The target is the penicillinase repressor from Flavobacterium; the sequence used here may be a single domain of it.

Target sequence: MKPIKTKVTPDQIMALEKLMEQLVDFKPTAISNKVVKSVLEDVADKIHVRYRKIIKSADLFNAKKTIGLELKYHEAASMHTFIQMSLPNIPKEEKAYNDLFKLSNDLHQKLI

Starting binder, the first template: PSEEEVVEILRYLKEEGGFSEEGFQRAKRYLYSKNYDALKELLKRYLIWLADTGEDVKKTVEKLMEVARYIEENQ

Predicted structure:
């Protein structure tokens, strides 16, 4: 499988970092969702590295900059699944909703 | 956000985030004088310092993102 490559903004990395923190409270019973959690615990480390890089470089003040995020297919699929599960719990008026919604659409396009 | 909301964020940085009183007064002067380049540089240094503390700073970073958006919209 070819790796899934996406470009994310600093805002999207911040939204992902916050989302990955919610994995501790995600307690799935179905095997497929347990796989999603297991995969994303490793992906969370990749997101955290990007988050720290944005902070250390002060890229928050460069809203147009994009950061490359490369995921194995199963990592991207697990991320897409978890974003889809999480979006209903985020108020639509929050900026994070739009940030994650756009990312979810991009991942979906690249997964199909 | 509004200019007044940005002033309140700057106050939050002073009171809760380790931003100095001198830094706060300088940031307010840059904001009111529309010297957004100087304001950005001041806040960039603060962010780099903040990142080196190793503490959970996500709320403070979210507030800084609001200031960055204000600057982009008004510059």
């Amino acid at each position: 499988m070819k790796p899934i490559k996406t470009k994310v903004t600093p805002d999207q990395i911040m939204a992902l970092e916050k989302l990955m923190e919610q994995l501790v409270d995600f307690k799935p019973t179905a095997i497929s969702n347990k796989v999603v959690k297991s995969v994303l615990e490793d992906v969370a480390d990749k997101i955290h590295v990007r988050y720290r890089k944005i902070i250390k470089s002060a890229d928050l003040f460069n809203a147009k900059k994009t950061i490359g995020l490369e995921l194995k297919y199963h990592e991207a699929a697990s991320m897409h699944t978890f974003i889809q599960m999480s979006l209903p719990n985020i108020p639509k008026e929050e900026k994070a909703y739009n940030d994650l919604f756009k990312l979810s659409n991009d991942l979906h396009q690249k997964l199909i | 956000p509004s200019e007044e909301e940005v002033v309140e964020i700057l106050r939050y940085l002073k009171e809760e985030g380790g931003f100095s009183e001198e830094g706060f007064q300088r940031a307010k002067r840059y904001l009111y004088s529309k010297n957004y380049d100087a304001l950005k540089e001041l806040l960039k240094r603060y962010l780099i310092w903040l990142a080196d503390t190793g503490e959970d700073v996500k709320k403070t970073v979210e507030k800084l993102m609001e200031v960055a958006r204000y600057i982009e919209e008004n510059q």

All structures and all changes in binding described here are computed by a structure prediction model; none has been measured in a laboratory.

### Trial 1: Asp56 to Met

The binder's Asp56 sits in the loop between helices 3 and 4, close to the target's Glu21, which carries the same negative charge. Met is uncharged and nonpolar. If Asp56 to Met goes into the template, is the complex with the target predicted to be more or less stable?

Result: About equally stable, by prediction. The template stays as it is. Met56 now rests against the target's Ile55, and the binder's Leu47 picks up a contact with the target's Phe61. Losing a like-charge neighbor and gaining nonpolar contact might be expected to help, so the contacts don't explain why the prediction stays level.

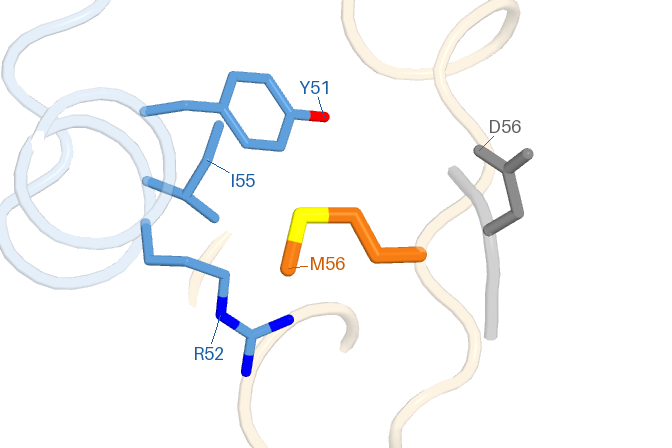
Close-up of Asp56 to Met, with the old side chain in gray, the new one in orange and the target's Tyr51, Arg52 and Ile55 in blue; the old binder is laid onto the new pose. The close-ups each come from a single predicted structure, whose polar contacts are dashed; the text goes by what most predictions agree on, which may be fewer bonds.

### Trial 2: Arg69 to Trp

Arg69 lies on the binder's helix 4 and makes only slight contact with the target's Lys95. Trp exchanges a positive charge for a broad aromatic ring. Give a verdict on Arg69 to Trp: tighter, looser or the same predicted binding?

Result: The same, as far as the model can tell, and the template is unchanged. Trp69 lies firmly against Lys95, but other contacts disappear: the binder's Val61 leaves the target's Met14 and Leu60, and the binder's Met65 leaves the target's Asp11. A likely reading is that the gain at one end of the helix is offset by these losses.

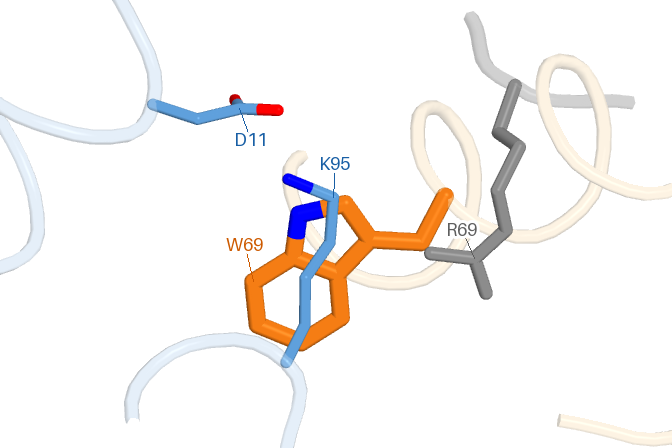
Close-up of Arg69 to Trp, with the target's Asp11 and Lys95.

### Trial 3: Glu5 to Asp

Glu5 is on the binder's helix 1 and has no lasting contact with the target. Asp keeps the negative charge on a shorter side chain. Does this replacement leave the binder predicted to bind better or worse than the template?

Result: Neither; predicted binding looks about equal, and the template stands. Asp5 has no lasting contact with the target either. A small change, away from the interface and with the charge kept, probably gives the target little to notice.

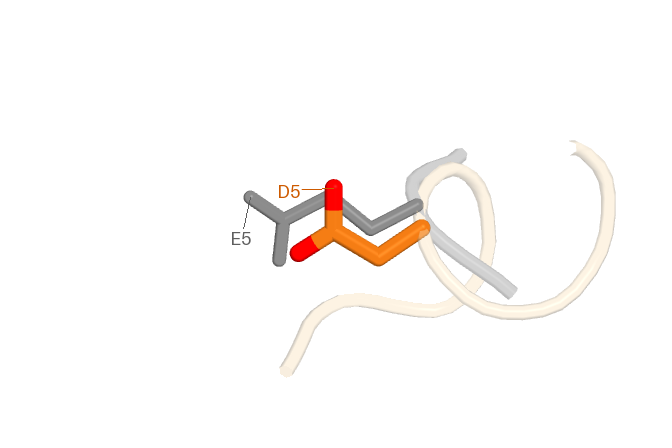
Close-up of Glu5 to Asp, where no target residue is close enough to be drawn.

### Trial 4: Leu47 to Ser

Leu47, on the binder's helix 3, lies against the target's Ile55, Ala58 and Leu60. Ser is smaller and polar, so it gives up nonpolar surface but can hydrogen-bond. What is the predicted effect of Leu47 to Ser on binding to the target?

Result: Positive, in the model's ranking. Ser47 joins the template. Its side chain hydrogen-bonds to the backbone of the target's Ile55 and still touches Ala58. Nearby, the binder's Ala51 gains contact with the target's Lys56, and its Leu64 with the target's Leu60. The new hydrogen bond and these neighboring contacts plausibly make up for the lost Leu surface.

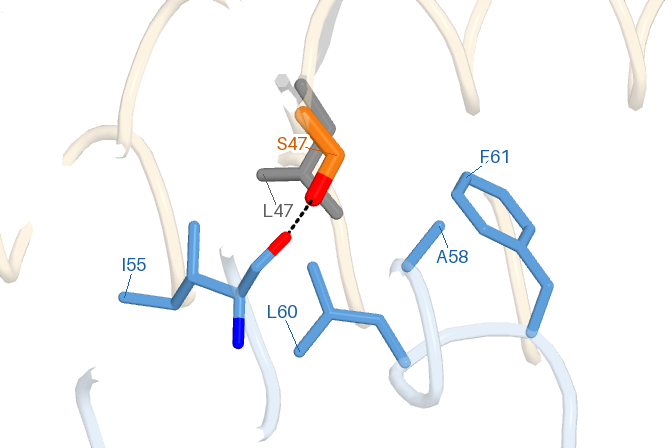
Close-up of Leu47 to Ser, with the target's Ile55, Ala58, Leu60 and Phe61.

### Trial 5: Arg69 to Trp

The replacement from Trial 2 returns, now in a template carrying Ser47. Here the binder's Arg69 forms a salt bridge with the target's Asp11 and lies along Lys95. Determine whether predicted binding rises after Arg69 to Trp.

Result: Yes, it is predicted to rise, and Trp69 is carried forward. Trp69 hydrogen-bonds to Asp11 and keeps its contact with Lys95. The binder's Val61 gains the target's Tyr51 while losing Met14 and Leu60, and the binder's Asp56 no longer sits near the target's Glu21. Trp probably suits this spot because it can offer both a hydrogen bond and a wide surface. The different outcome in Trial 2 suggests that its value depends on the surrounding design.

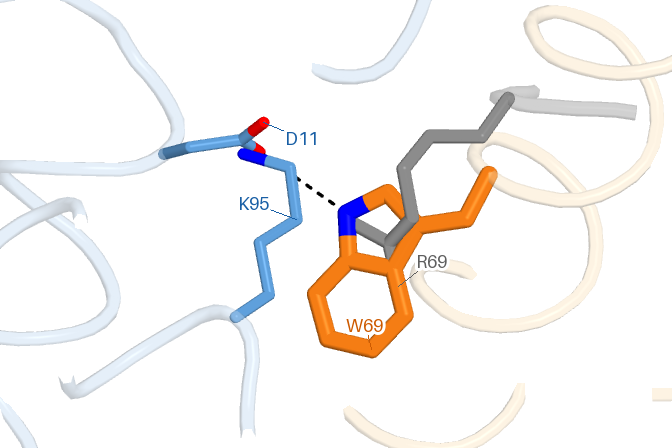
Close-up of Arg69 to Trp in the template with Ser47, showing the target's Asp11 and Lys95.

### Trial 6: Asp56 to Met

The loop replacement from Trial 1 is tried again, in a template with Ser47 and Trp69. The binder's Asp56 now has no lasting contact with the target. If Met takes its place, is the complex predicted to be more or less stable?

Result: More stable, according to the prediction, so Met56 enters the template. It reaches the target's Tyr51, Arg52 and Ile55. Elsewhere, the binder's Asp52 forms a salt bridge with the target's Lys56, and the binder's Ala68 touches Leu60. A long, nonpolar side chain likely makes better use of this patch than an idle charge does.

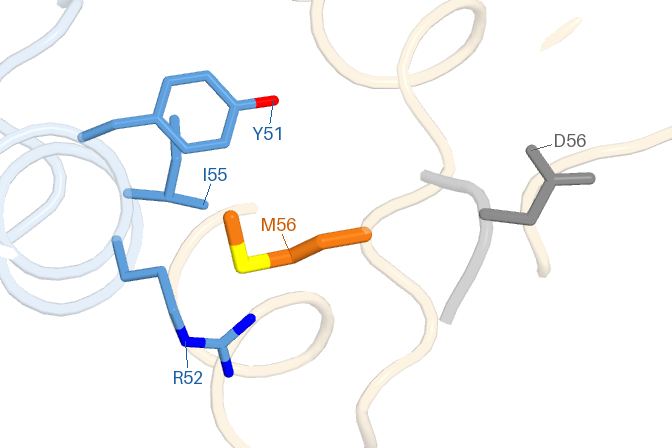
Close-up of Asp56 to Met in the template with Ser47 and Trp69, with the old binder laid onto the new pose and the target's Tyr51, Arg52 and Ile55 shown.

### Trial 7: Leu50 to Tyr

Leu50, on the binder's helix 3, only grazes the target's Ile55. Tyr is larger, aromatic and carries a hydroxyl group. Give a verdict on Leu50 to Tyr: tighter, looser or the same predicted binding?

Result: Looser, by a large predicted margin; Leu50 stays. Tyr50 makes no lasting contact with the target, and the binder's Lys58 loses the target's Tyr51. The bulkier side chain may disturb its surroundings, but the few contacts lost don't account for so large a drop.

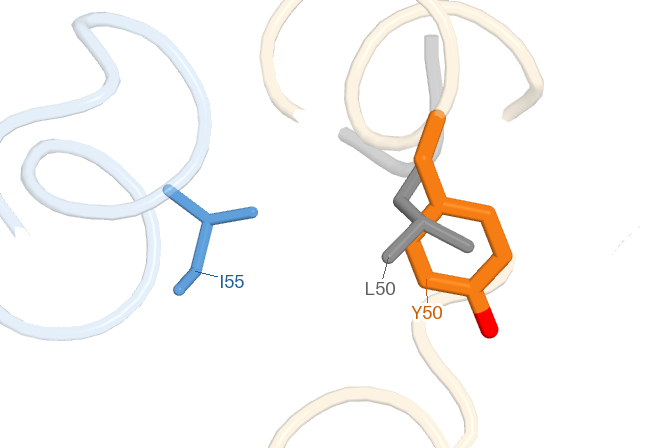
Close-up of Leu50 to Tyr, with the target's Ile55.

### Trial 8: Lys40 to Trp

Lys40, on the binder's helix 3, lies against the target's Phe61. Trp could offer ring-to-ring contact there, at the price of more bulk and no charge. Is the binder with Trp40 predicted to bind better or worse than the template?

Result: Worse, and by a wide margin in the prediction; Lys40 is kept. The model settles on no docked arrangement it trusts, so no contacts can be read for Trp40. Its rigid bulk may be hard to place here, though that remains a guess.

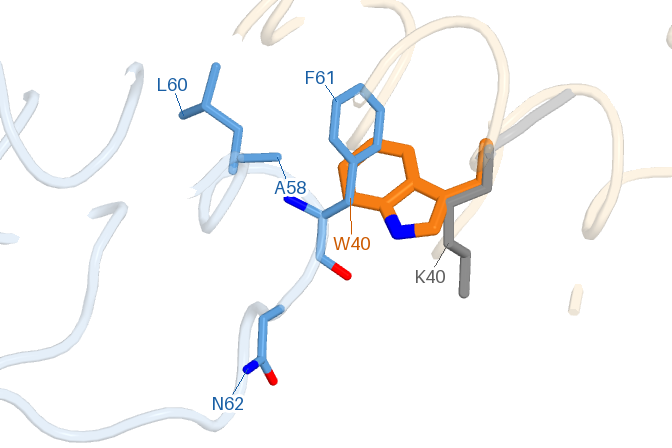
Close-up of Lys40 to Trp, with the variant laid onto the earlier design's pose and the target's Ala58, Leu60, Phe61 and Asn62 shown.

### Trial 9: Glu62 to Ala

Glu62, on the binder's helix 4, forms a salt bridge with the target's Lys18. Ala is small and uncharged. What is the predicted effect of Glu62 to Ala on binding?

Result: Negative, in the prediction; Glu62 stays in the template. Ala62 has no lasting contact with the target. The loss of the charge pairing with Lys18 is the likely reason.

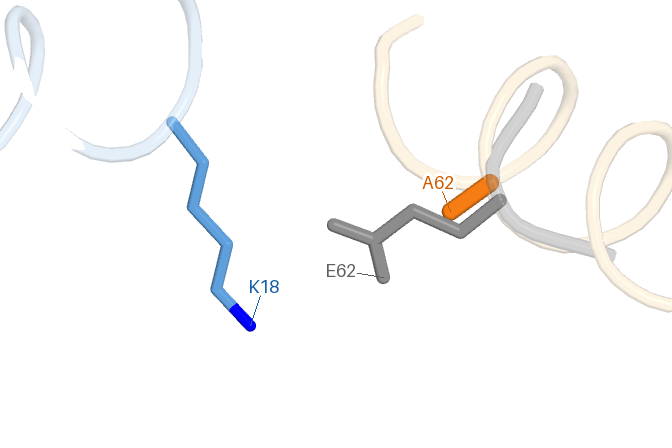
Close-up of Glu62 to Ala, with the target's Lys18.

### Trial 10: Ala51 to Glu

Ala51, on the binder's helix 3, touches the target's Ile55 and Lys56. Glu is longer and negatively charged: it might pair with Lys56, but it must also fit beside nonpolar Ile55. Determine whether predicted binding rises after Ala51 to Glu.

Result: No, it is predicted to fall steeply, and Ala51 remains. The docked arrangement is too uncertain for contacts to be assigned to Glu51. A larger, charged side chain probably suits the space beside Ile55 poorly.

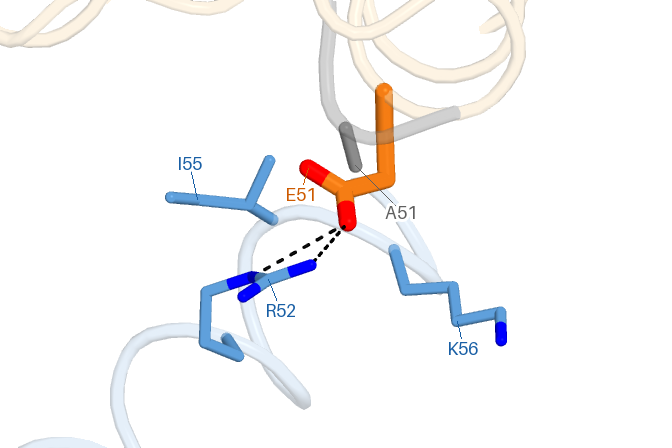
Close-up of Ala51 to Glu, with the target's Arg52, Ile55 and Lys56.

### Trial 11: Trp69 to Asp

The binder's Trp69 hydrogen-bonds to the target's Asp11 and lies against Lys95. Asp is much smaller and negatively charged. With Asp69 in place, is the complex predicted to be more or less stable?

Result: Far less stable, in the model's estimate; Trp69 stays. Asp69 still touches Lys95 but now sits near Asp11, a residue of like charge. The binder's Val61 gains Met14 and its Met65 gains Asp11, while three contacts vanish: Asp52 with the target's Lys56, Ala68 with Leu60 and Ile71 with Phe61. Repulsion from Asp11 is a likely contributor.

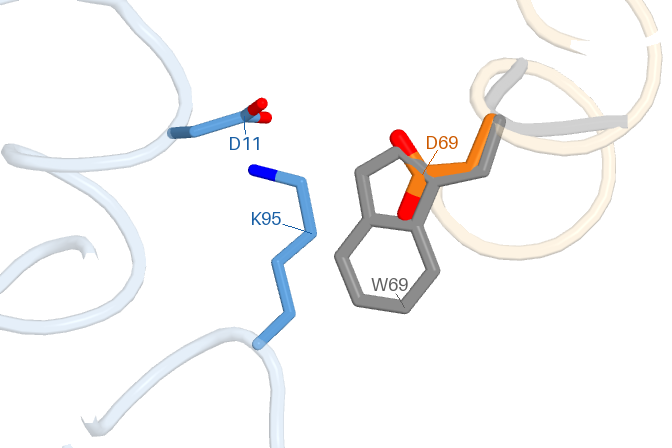
Close-up of Trp69 to Asp, with the target's Asp11 and Lys95.

### Trial 12: Leu43 to Ile

Leu43, on the binder's helix 3, lies against the target's Phe61. Ile is equally nonpolar and about the same size, but branches nearer the backbone. Give a verdict on Leu43 to Ile: tighter, looser or the same predicted binding?

Result: Much looser, by prediction; Leu43 is retained. The model offers no dependable placement, so the contacts of Ile43 are unknown. As polarity hardly changes, the shape of the side chain may be what matters.

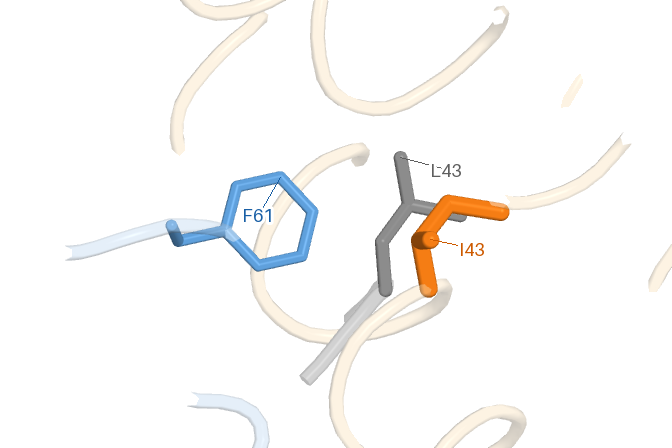
Close-up of Leu43 to Ile, with the target's Phe61.

### Trial 13: Glu72 to Met

Glu72, on the binder's helix 4, lightly touches the target's Ala63. Met removes the charge and adds a flexible nonpolar chain. Does this replacement leave the binder predicted to bind better or worse than the template?

Result: Far worse, in the prediction, so Glu72 stays. Met72 only brushes the target's Phe61, while the binder's Ile71 loses that same Phe61 and its Lys58 loses Tyr51. These losses fit the direction of the change, but don't show why it is so large.

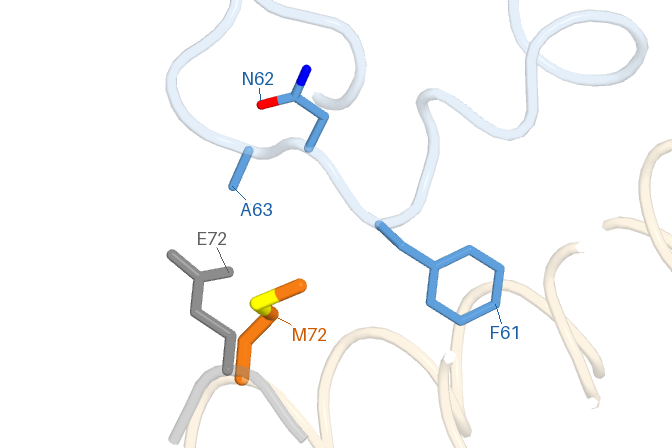
Close-up of Glu72 to Met, with the target's Phe61, Asn62 and Ala63.

### Trial 14: Ile48 to Val

Ile48, on the binder's helix 3, has light contact with the target's Ile55, Lys56 and Ala58. Val is slightly smaller and just as nonpolar. What is the predicted effect of Ile48 to Val on binding?

Result: Neutral, as predicted binding goes, and the template is unchanged. Val48 keeps the same light contacts. So similar a side chain in so minor a role probably changes little.

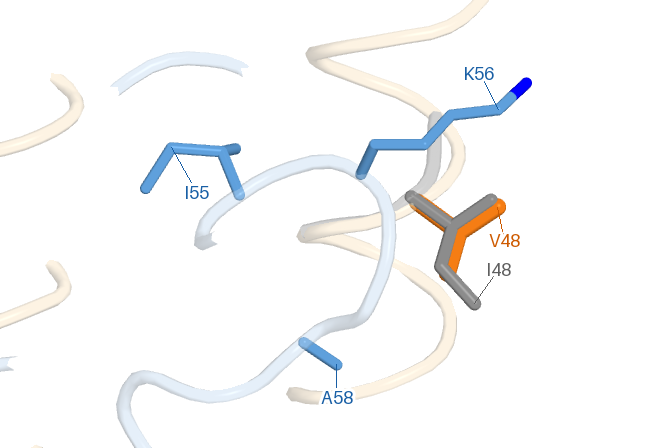
Close-up of Ile48 to Val, with the target's Ile55, Lys56 and Ala58.

### Trial 15: Ala68 to Met

Ala68, on the binder's helix 4, touches the target's Leu60 and Phe61. Met could cover more nonpolar surface, if there is room for it. Determine whether predicted binding rises after Ala68 to Met.

Result: No, the prediction falls sharply; Ala68 stays. No reliable docked arrangement emerges, so contacts for Met68 can't be given. Since Met is also nonpolar, its extra size is the likelier problem.

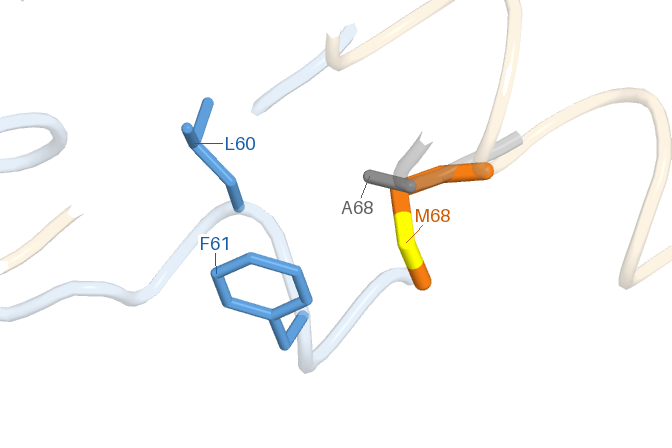
Close-up of Ala68 to Met, with the target's Leu60 and Phe61.

### Trial 16: Lys40 to Arg

The binder's Lys40 lies against the target's Phe61. Arg keeps the positive charge but ends in a larger, flatter group. If Arg replaces Lys40, is the complex predicted to be more or less stable?

Result: Less stable, by prediction, and Lys40 remains. Arg40 still lies against Phe61, so neither charge nor the listed contact explains the drop. The larger end group may fit less well.

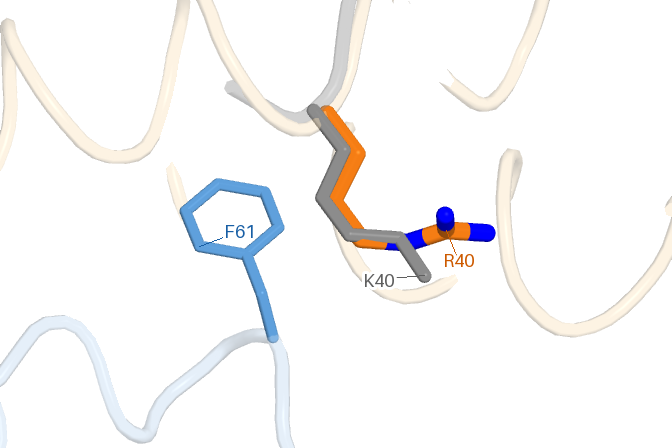
Close-up of Lys40 to Arg, with the target's Phe61.

### The best design

The best design overall is the template from Trial 6, carrying Ser47, Trp69 and Met56. It is predicted to bind far better than the starting binder, and its modelled interface is confident.

Final sequence: PSEEEVVEILRYLKEEGGFSEEGFQRAKRYLYSKNYDALKELLKRYSIWLADTGEMVKKTVEKLMEVAWYIEENQ

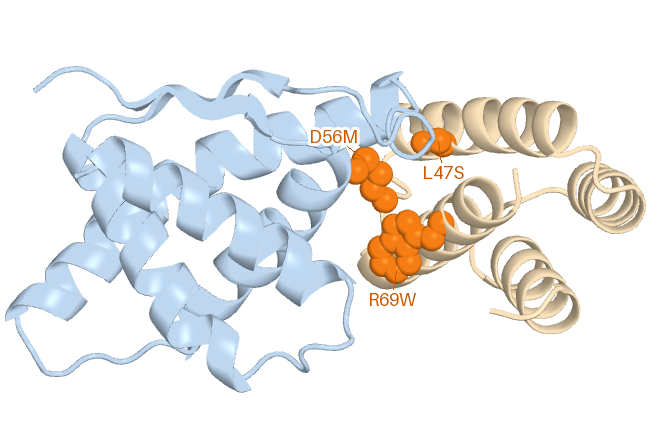
The whole final complex, with the target in pale blue, the binder in pale orange and the side chains that differ from the start as orange spheres.

### What this target wants from a binder

The predictions favor a binder whose helices 3 and 4 cover the target's nonpolar patch of Ile55, Leu60 and Phe61 with closely fitted side chains. Leu43 and Lys40 serve best against Phe61 among the residues tried there. Ala51 and Ala68 are best kept small: Glu at the first and Met at the second are both predicted to be costly.

Around this patch, polar groups need partners. Ser47 suits the backbone of Ile55, and Glu62 suits Lys18. Lys58, never varied, forms salt bridges with Glu17 and Glu21 in the final model. At position 69, Trp serves both Asp11 and Lys95, whereas Asp brings a like charge toward Asp11. At position 56, Met is favored beside Tyr51, Arg52 and Ile55. The gains from Trp69 and Met56 appear only in the later templates, so they may depend on the changes made before them.

The predictions advise against added bulk at tight positions, unpaired or like charges, and changes at Leu50 or Glu72, even though those two hardly touch the target. Glu5 and Ile48 tolerate the mild replacements tried.